# Side-chain replacements in a BdrN minibinder

The target is the bacterial protein BdrN.

Target sequence: MVWLNSNSAGKQNYLELRLNAPKGERILLDFNPLKTSDVPNWEAKWKDWHCYNNPLRIYLQDYEILLPYFKKIYPLVDASDGTLRQELDFCFDNWIEKNDWLKIIDEIENNLEHNLEHVSDSERKFLSDFIKWLKEALKYTTITVVEGNL

Starting binder: MLLKILIILYFIIKKYNNIKIFKAIRKILKFIYKKNGKSLTDEEFKMKAKVRKELKEKLYSFK

Predicted complex (target, then binder):
Amino acid sequence: MVWLNSNSAGKQNYLELRLNAPKGERILLDFNPLKTSDVPNWEAKWKDWHCYNNPLRIYLQDYEILLPYFKKIYPLVDASDGTLRQELDFCFDNWIEKNDWLKIIDEIENNLEHNLEHVSDSERKFLSDFIKWLKEALKYTTITVVEGNL
Amino acid sequence: MLLKILIILYFIIKKYNNIKIFKAIRKILKFIYKKNGKSLTDEEFKMKAKVRKELKEKLYSFK
Repeated sequence: MVWLNSNSAGKQNYLELRLNAPKGERILLDFNPLKTSDVPNWEAKWKDWHCYNNPLRIYLQDYEILLPYFKKIYPLVDASDGTLRQELDFCFDNWIEKNDWLKIIDEIENNLEHNLEHVSDSERKFLSDFIKWLKEALKYTTITVVEGNL
Repeated sequence: MLLKILIILYFIIKKYNNIKIFKAIRKILKFIYKKNGKSLTDEEFKMKAKVRKELKEKLYSFK
């Protein structure tokens, strides 16, 4: 089941995608698909982006691998409140729309296909696994909320 | 001490149901966390997680 029942919101089975982060690292991002894409974003409730069965968890140091690709979509207008954001904010919920996610996927695929500069085999696998998860999520949502815990 | 500040904020969030207070606390937490996030003790980090969760639930209840 892709979506948990609304009474089970927040009881998700997080998938960890981990490469370089030390075992003691506590700072992370949770990637949570939004269920109610037909509802205006400002009307979404906490449970509406806490019921995807397998959200993705990425720790602080491993976001550094994603950073060049996230830079390509910023500055952007946050889909939840219309605020202009200069970068992904680990202290905040970052509402990112499908078109921006598709750009990230395109940039990652281009680098993987062309083996651009000094990407190790393990980093290639990390990036491949990230876009595999993201493509699956995008079958079910037009927004994925990146929830920082800093 | 940061732990005491976090505990106080937690109780303020639990006691009041006021969106202006919650938005002010969010600004305070964002500033504190940006300056101190990597240096938190385990107890501070656990309390921060409680404060953050409660604050977000309250803020989203007003949407």

All structures and binding effects described here are predicted by computation, not measured in a laboratory.

## Helix 3 and the preceding loop

Q: How does the starting binder, the first baseline, respond to Lys48Arg, Arg52Glu and Tyr60Arg in helix 3?

A: Predicted affinity is lower. Originally, Lys48 and Arg52 hydrogen-bond to the target backbone at Asn149 and Gly148, respectively, while Tyr60 engages target Trp49 and Asp93. The design has no reliable pose. Reversing a charge or losing a ring could be responsible, but the effects cannot be separated.

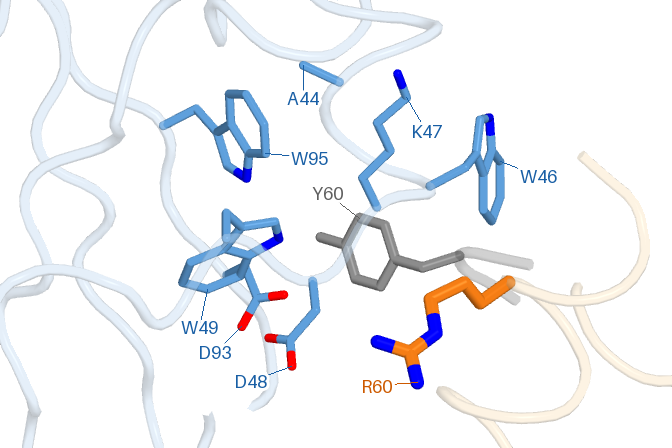
Tyr60Arg near target Trp49, Asp93 and Trp95, with the old side chain gray, the new one orange and target residues blue. These views use one predicted model apiece and draw its polar contacts as dashes; some don't hold up in repeat predictions, and the text doesn't count them.

Q: What does Thr41Trp do in the binder's loop?

A: The design is inferior by the score. Threonine only grazes target Arg26, and the variant cannot be placed with confidence, so contacts leave the loss unexplained.

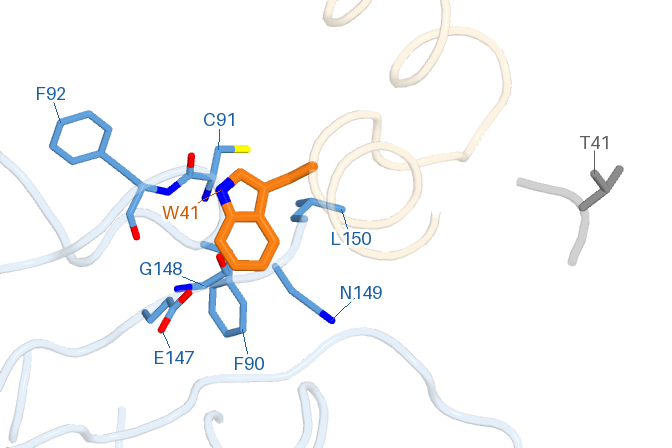
Thr41Trp, laid onto the earlier pose, with target Cys91, Asn149 and Leu150.

Q: What follows from Phe45Gln in helix 3?

A: It is expected to reduce affinity. Phe45 rests against target Arg26, and a flexible, polar glutamine probably substitutes poorly for that flat surface, though the new arrangement is uncertain.

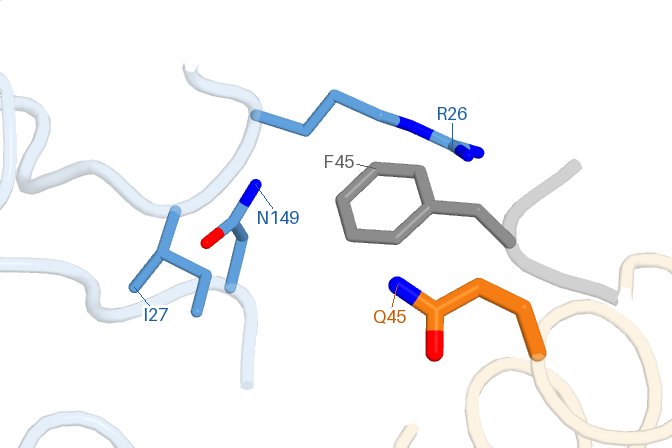
Phe45Gln beside target Arg26, Ile27 and Asn149.

## Across the helices

Q: How does Phe11Arg in helix 1 fare?

A: Predicted affinity is higher, and this design becomes the baseline. Neither side chain keeps contact with the target, so the effect is presumably indirect. Elsewhere, binder Lys34 gains a salt bridge to target Glu87, while binder Arg52 loses its bond to target Gly148.

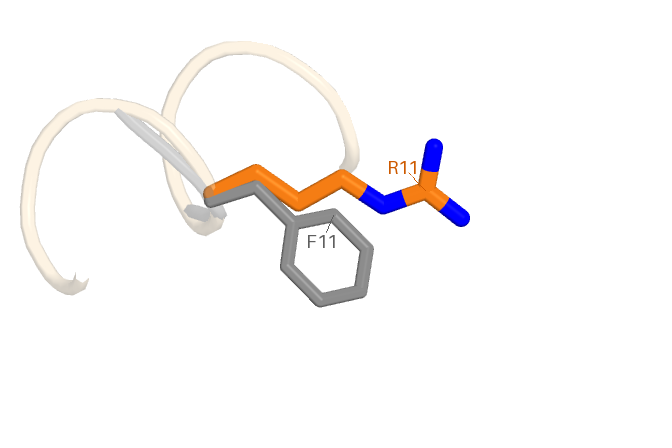
Phe11Arg, with the old binder laid onto the new pose and no target residue close enough to draw.

Q: What is the effect of Lys48Phe in helix 3?

A: It is predicted to destabilize the complex greatly. Lys48 hydrogen-bonds to the backbone of target Asn149 and lies against Leu150. No dependable pose emerges, but phenylalanine's inability to donate that bond is a plausible cause.

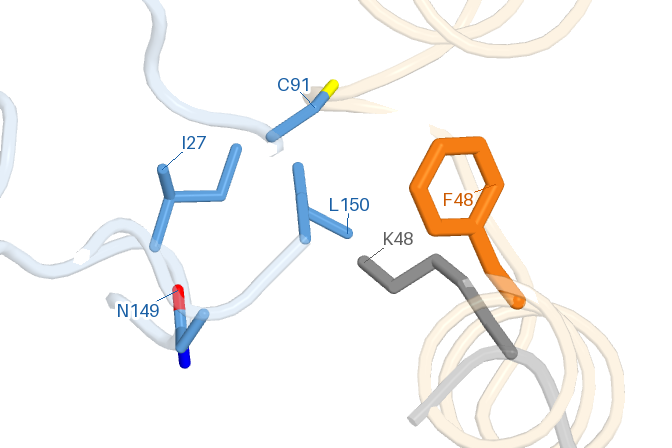
Lys48Phe near target Asn149 and Leu150.

Q: What happens with Arg26Lys in helix 2, Leu40Phe in the loop and Lys50Tyr in helix 3?

A: The modelled interface improves, and all three enter the baseline. Their own contacts are unchanged: binder position 26 meets target Phe92 near the like-charged Arg85, position 40 bonds through its backbone to target Arg26, and position 50 has no lasting partner.

Elsewhere, binder Lys30 gains packing with target Phe92 and binder Arg52 bonds to the backbone of target Cys91, while the Lys34 salt bridge disappears. No single replacement can be credited.

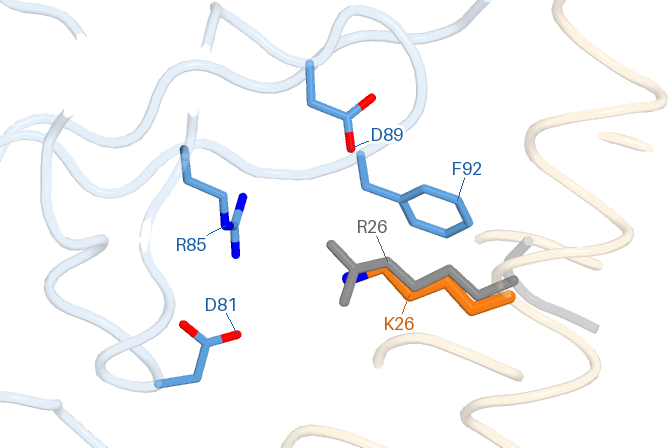
Binder Arg26Lys near target Arg85, Asp89 and Phe92.

## The target's aromatic and acidic patch

Q: How does the design fare with Lys38Ala in the loop, plus Phe45Ser and Tyr60Arg in helix 3?

A: Predicted affinity is much lower. Lys38 only brushes target Leu60, but Phe45 covers target Arg26, and Tyr60 now nestles against target Trp46 and Trp95, hydrogen-bonding to Asp93 and Trp95. Losing both rings plausibly matters, although the pose is unresolved and no replacement is isolated.

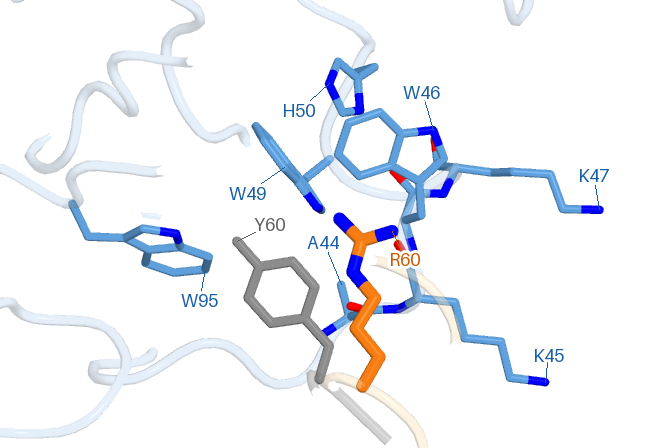
Tyr60Arg, laid onto the earlier pose, among target Trp46, Trp49 and Trp95.

Q: What about Lys30Tyr in helix 2, with Lys56Tyr and Tyr60Lys in helix 3?

A: This design is far inferior by the score. In the baseline, Lys30 pairs with target Asp89, and Lys56 with target Asp93 and Glu147. Neutral tyrosines cannot form those salt bridges, and the ring at position 60 goes too. Without a trustworthy pose, any of these losses may contribute.

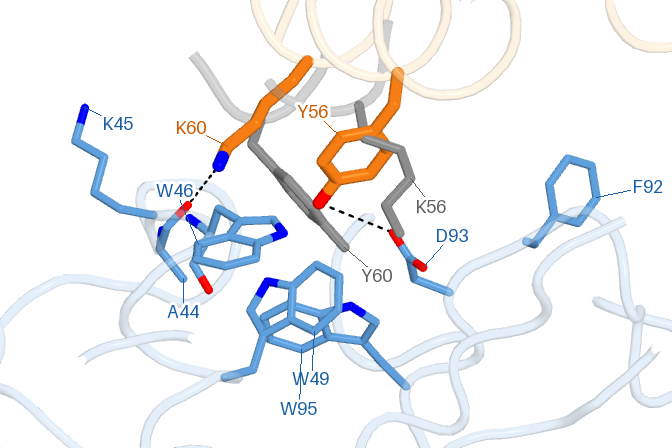
Lys56Tyr and Tyr60Lys near target Trp46, Phe92, Asp93 and Trp95.

## The target's C-terminus and its surroundings

Q: What does Arg52Lys do in helix 3?

A: The modelled interface deteriorates. Arg52 bonds to the target backbone at Cys91, Asn149 and Leu150. Lysine trades the Asn149 bond for one to Gly148 and stops packing against Asn149. Since charge is preserved, arginine's reach and broad guanidinium group probably fit this site better.

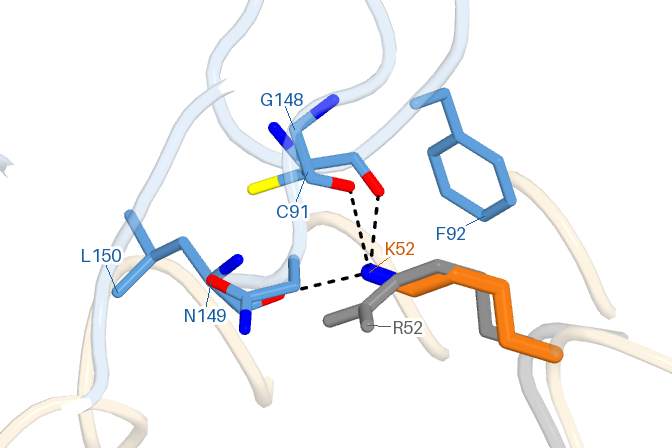
Arg52Lys beside target Cys91, Gly148, Asn149 and Leu150.

Q: How does Thr41Glu in the loop compare with the baseline?

A: It is expected to reduce affinity sharply. Threonine's faint contact with target Arg26 hardly explains this, and the variant's placement is uncertain. Since tryptophan also loses here, threonine may help shape the loop or start helix 3.

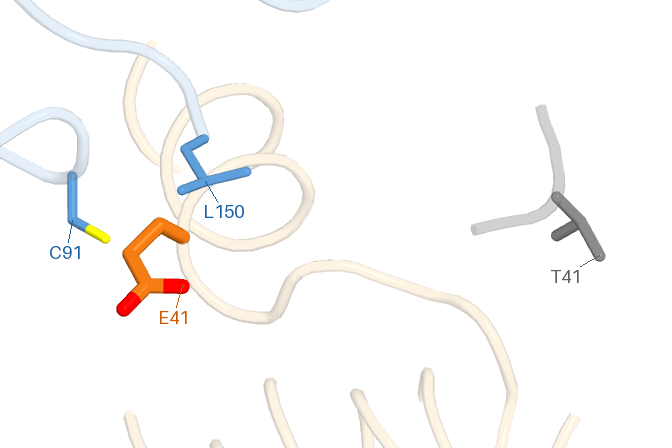
Thr41Glu, laid onto the earlier pose, with target Cys91 and Leu150.

Q: What does Lys48Phe do on the present baseline?

A: Predicted affinity is again much lower. The ring settles against target Cys91 and Leu150, and nearby binder residues gain packing. However, binder positions 48 and 52 both lose their bonds to the backbone of target Asn149. Added nonpolar contact apparently fails to repay that loss.

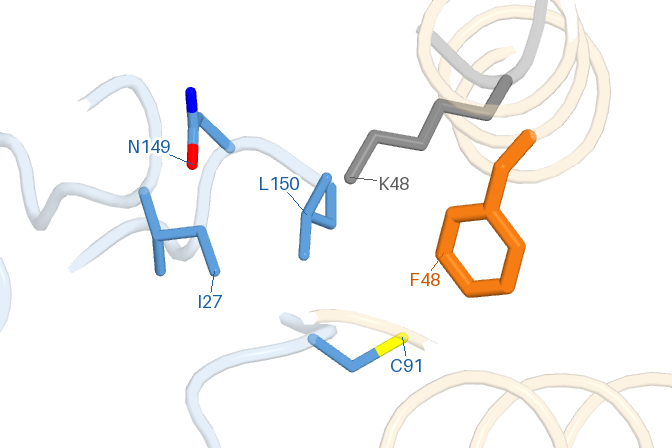
Lys48Phe with target Ile27, Cys91, Asn149 and Leu150.

## The binder's tail and helices 2 and 3

Q: What results from Lys26Ile in helix 2, Glu57Asp in helix 3 and Lys63Arg at the tail?

A: The modelled interface deteriorates markedly. Ile26 loses the packing with target Phe92, the shorter Asp57 no longer holds target Trp46, and Arg63 merely skims target Ser80, whose backbone lysine bonds. Binder Tyr60 gains target Trp49, but binder Lys30, Tyr33 and Arg52 shed contacts at target Cys91 or Phe92. The loosening cannot be assigned to one replacement.

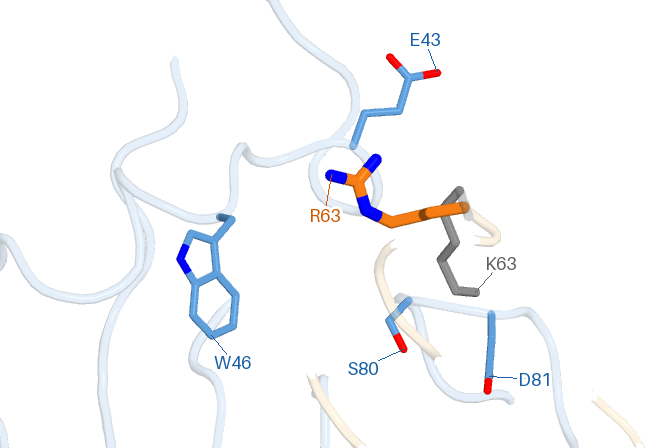
Lys63Arg near target Trp46, Ser80 and Asp81.

Q: How do Phe45Tyr and Arg52Val in helix 3 perform together with Lys63Phe?

A: They are predicted to destabilize the complex severely. Valine cannot reproduce Arg52's side-chain hydrogen bonds, phenylalanine cannot replace Lys63's bond to target Ser80, and Tyr45 adds a hydroxyl to the ring facing target Arg26. No reliable pose distinguishes these possible causes.

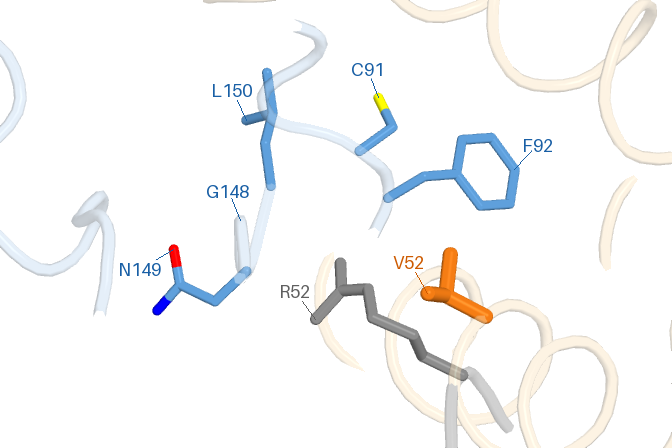
Arg52Val beside target Cys91, Phe92 and Asn149.

## Around target Leu60, Cys91 and Leu150

Q: What is the effect of Lys38Arg in the loop?

A: Predicted affinity is essentially unchanged, so the baseline keeps lysine. Arginine lies more fully against target Leu60, and binder Phe45 reaches target Ile27, but the extra packing brings no evident benefit.

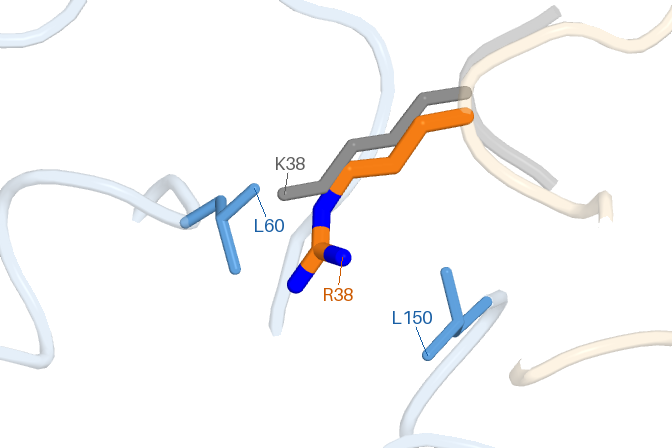
Lys38Arg with target Leu60 and Leu150.

Q: What does Tyr33Phe do in helix 2?

A: It is expected to enhance affinity and joins the baseline. The ring still sits on target Cys91 and Leu150, largely nonpolar partners that may favor losing the hydroxyl. Binder Lys38 also gains a salt bridge to target Glu25, and binder Phe45 adds packing with target Ile27.

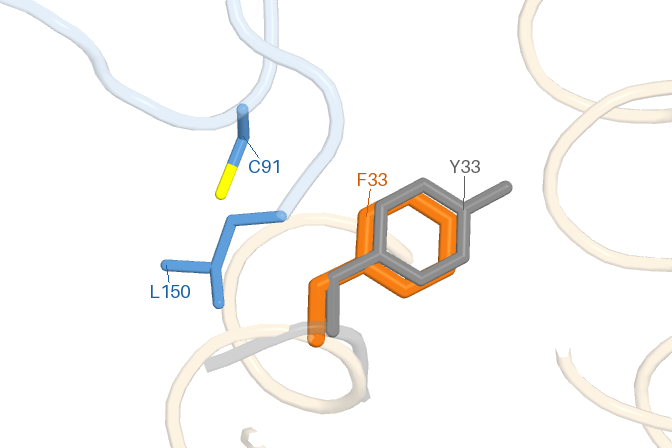
Tyr33Phe beside target Cys91 and Leu150.

Q: With Phe33 in place, how does Arg52Lys fare?

A: It is far inferior by the score. Lysine again exchanges target Asn149 for Gly148 as a backbone partner, and the salt bridge between binder Lys38 and target Glu25 disappears. Charge alone again seems insufficient.

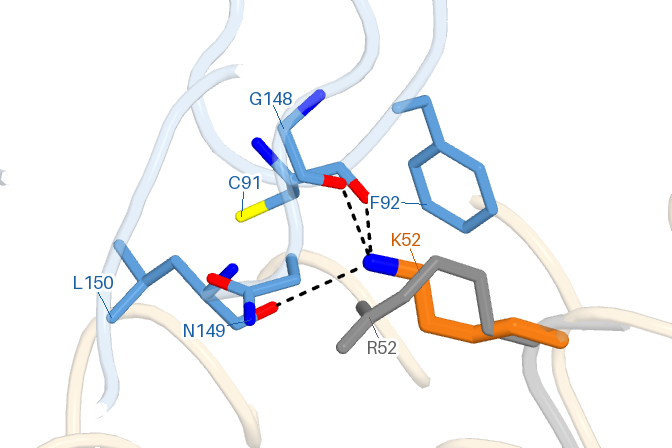
Arg52Lys near target Phe92, Gly148 and Asn149.

## What BdrN wants from a binder

The best design carries Phe11Arg, Arg26Lys, Tyr33Phe, Leu40Phe and Lys50Tyr. It is far superior to the start by the score, and its interface is confidently predicted.

Final binder: MLLKILIILYRIIKKYNNIKIFKAIKKILKFIFKKNGKSFTDEEFKMKAYVRKELKEKLYSFK

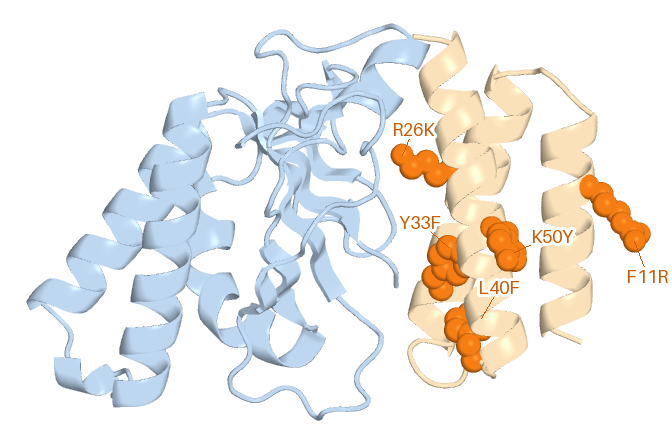
The final complex, with the target pale blue, the binder pale orange and side chains that differ from the start as orange spheres.

The predictions favor aromatic binder residues: Phe33 on target Cys91 and Leu150, Phe45 on target Arg26 and Ile27, and Tyr60 among target Trp46, Trp49 and Trp95. They prefer arginine at binder position 52, bonding to the target backbone at Cys91, Asn149 and Leu150.

The favored design also matches charges. Binder Lys30, Lys38, Lys56 and Lys63 meet acidic target residues, while binder Asp42 pairs with target Arg26. Binder Leu29, Leu55 and several long basic side chains surround target Phe92.

The predictions discourage lysine at binder position 52, phenylalanine at 48, glutamine at 45, and tryptophan or glutamate at 41. Overall, they favor keeping aromatic contacts and well-placed hydrogen bonds over simply adding packing.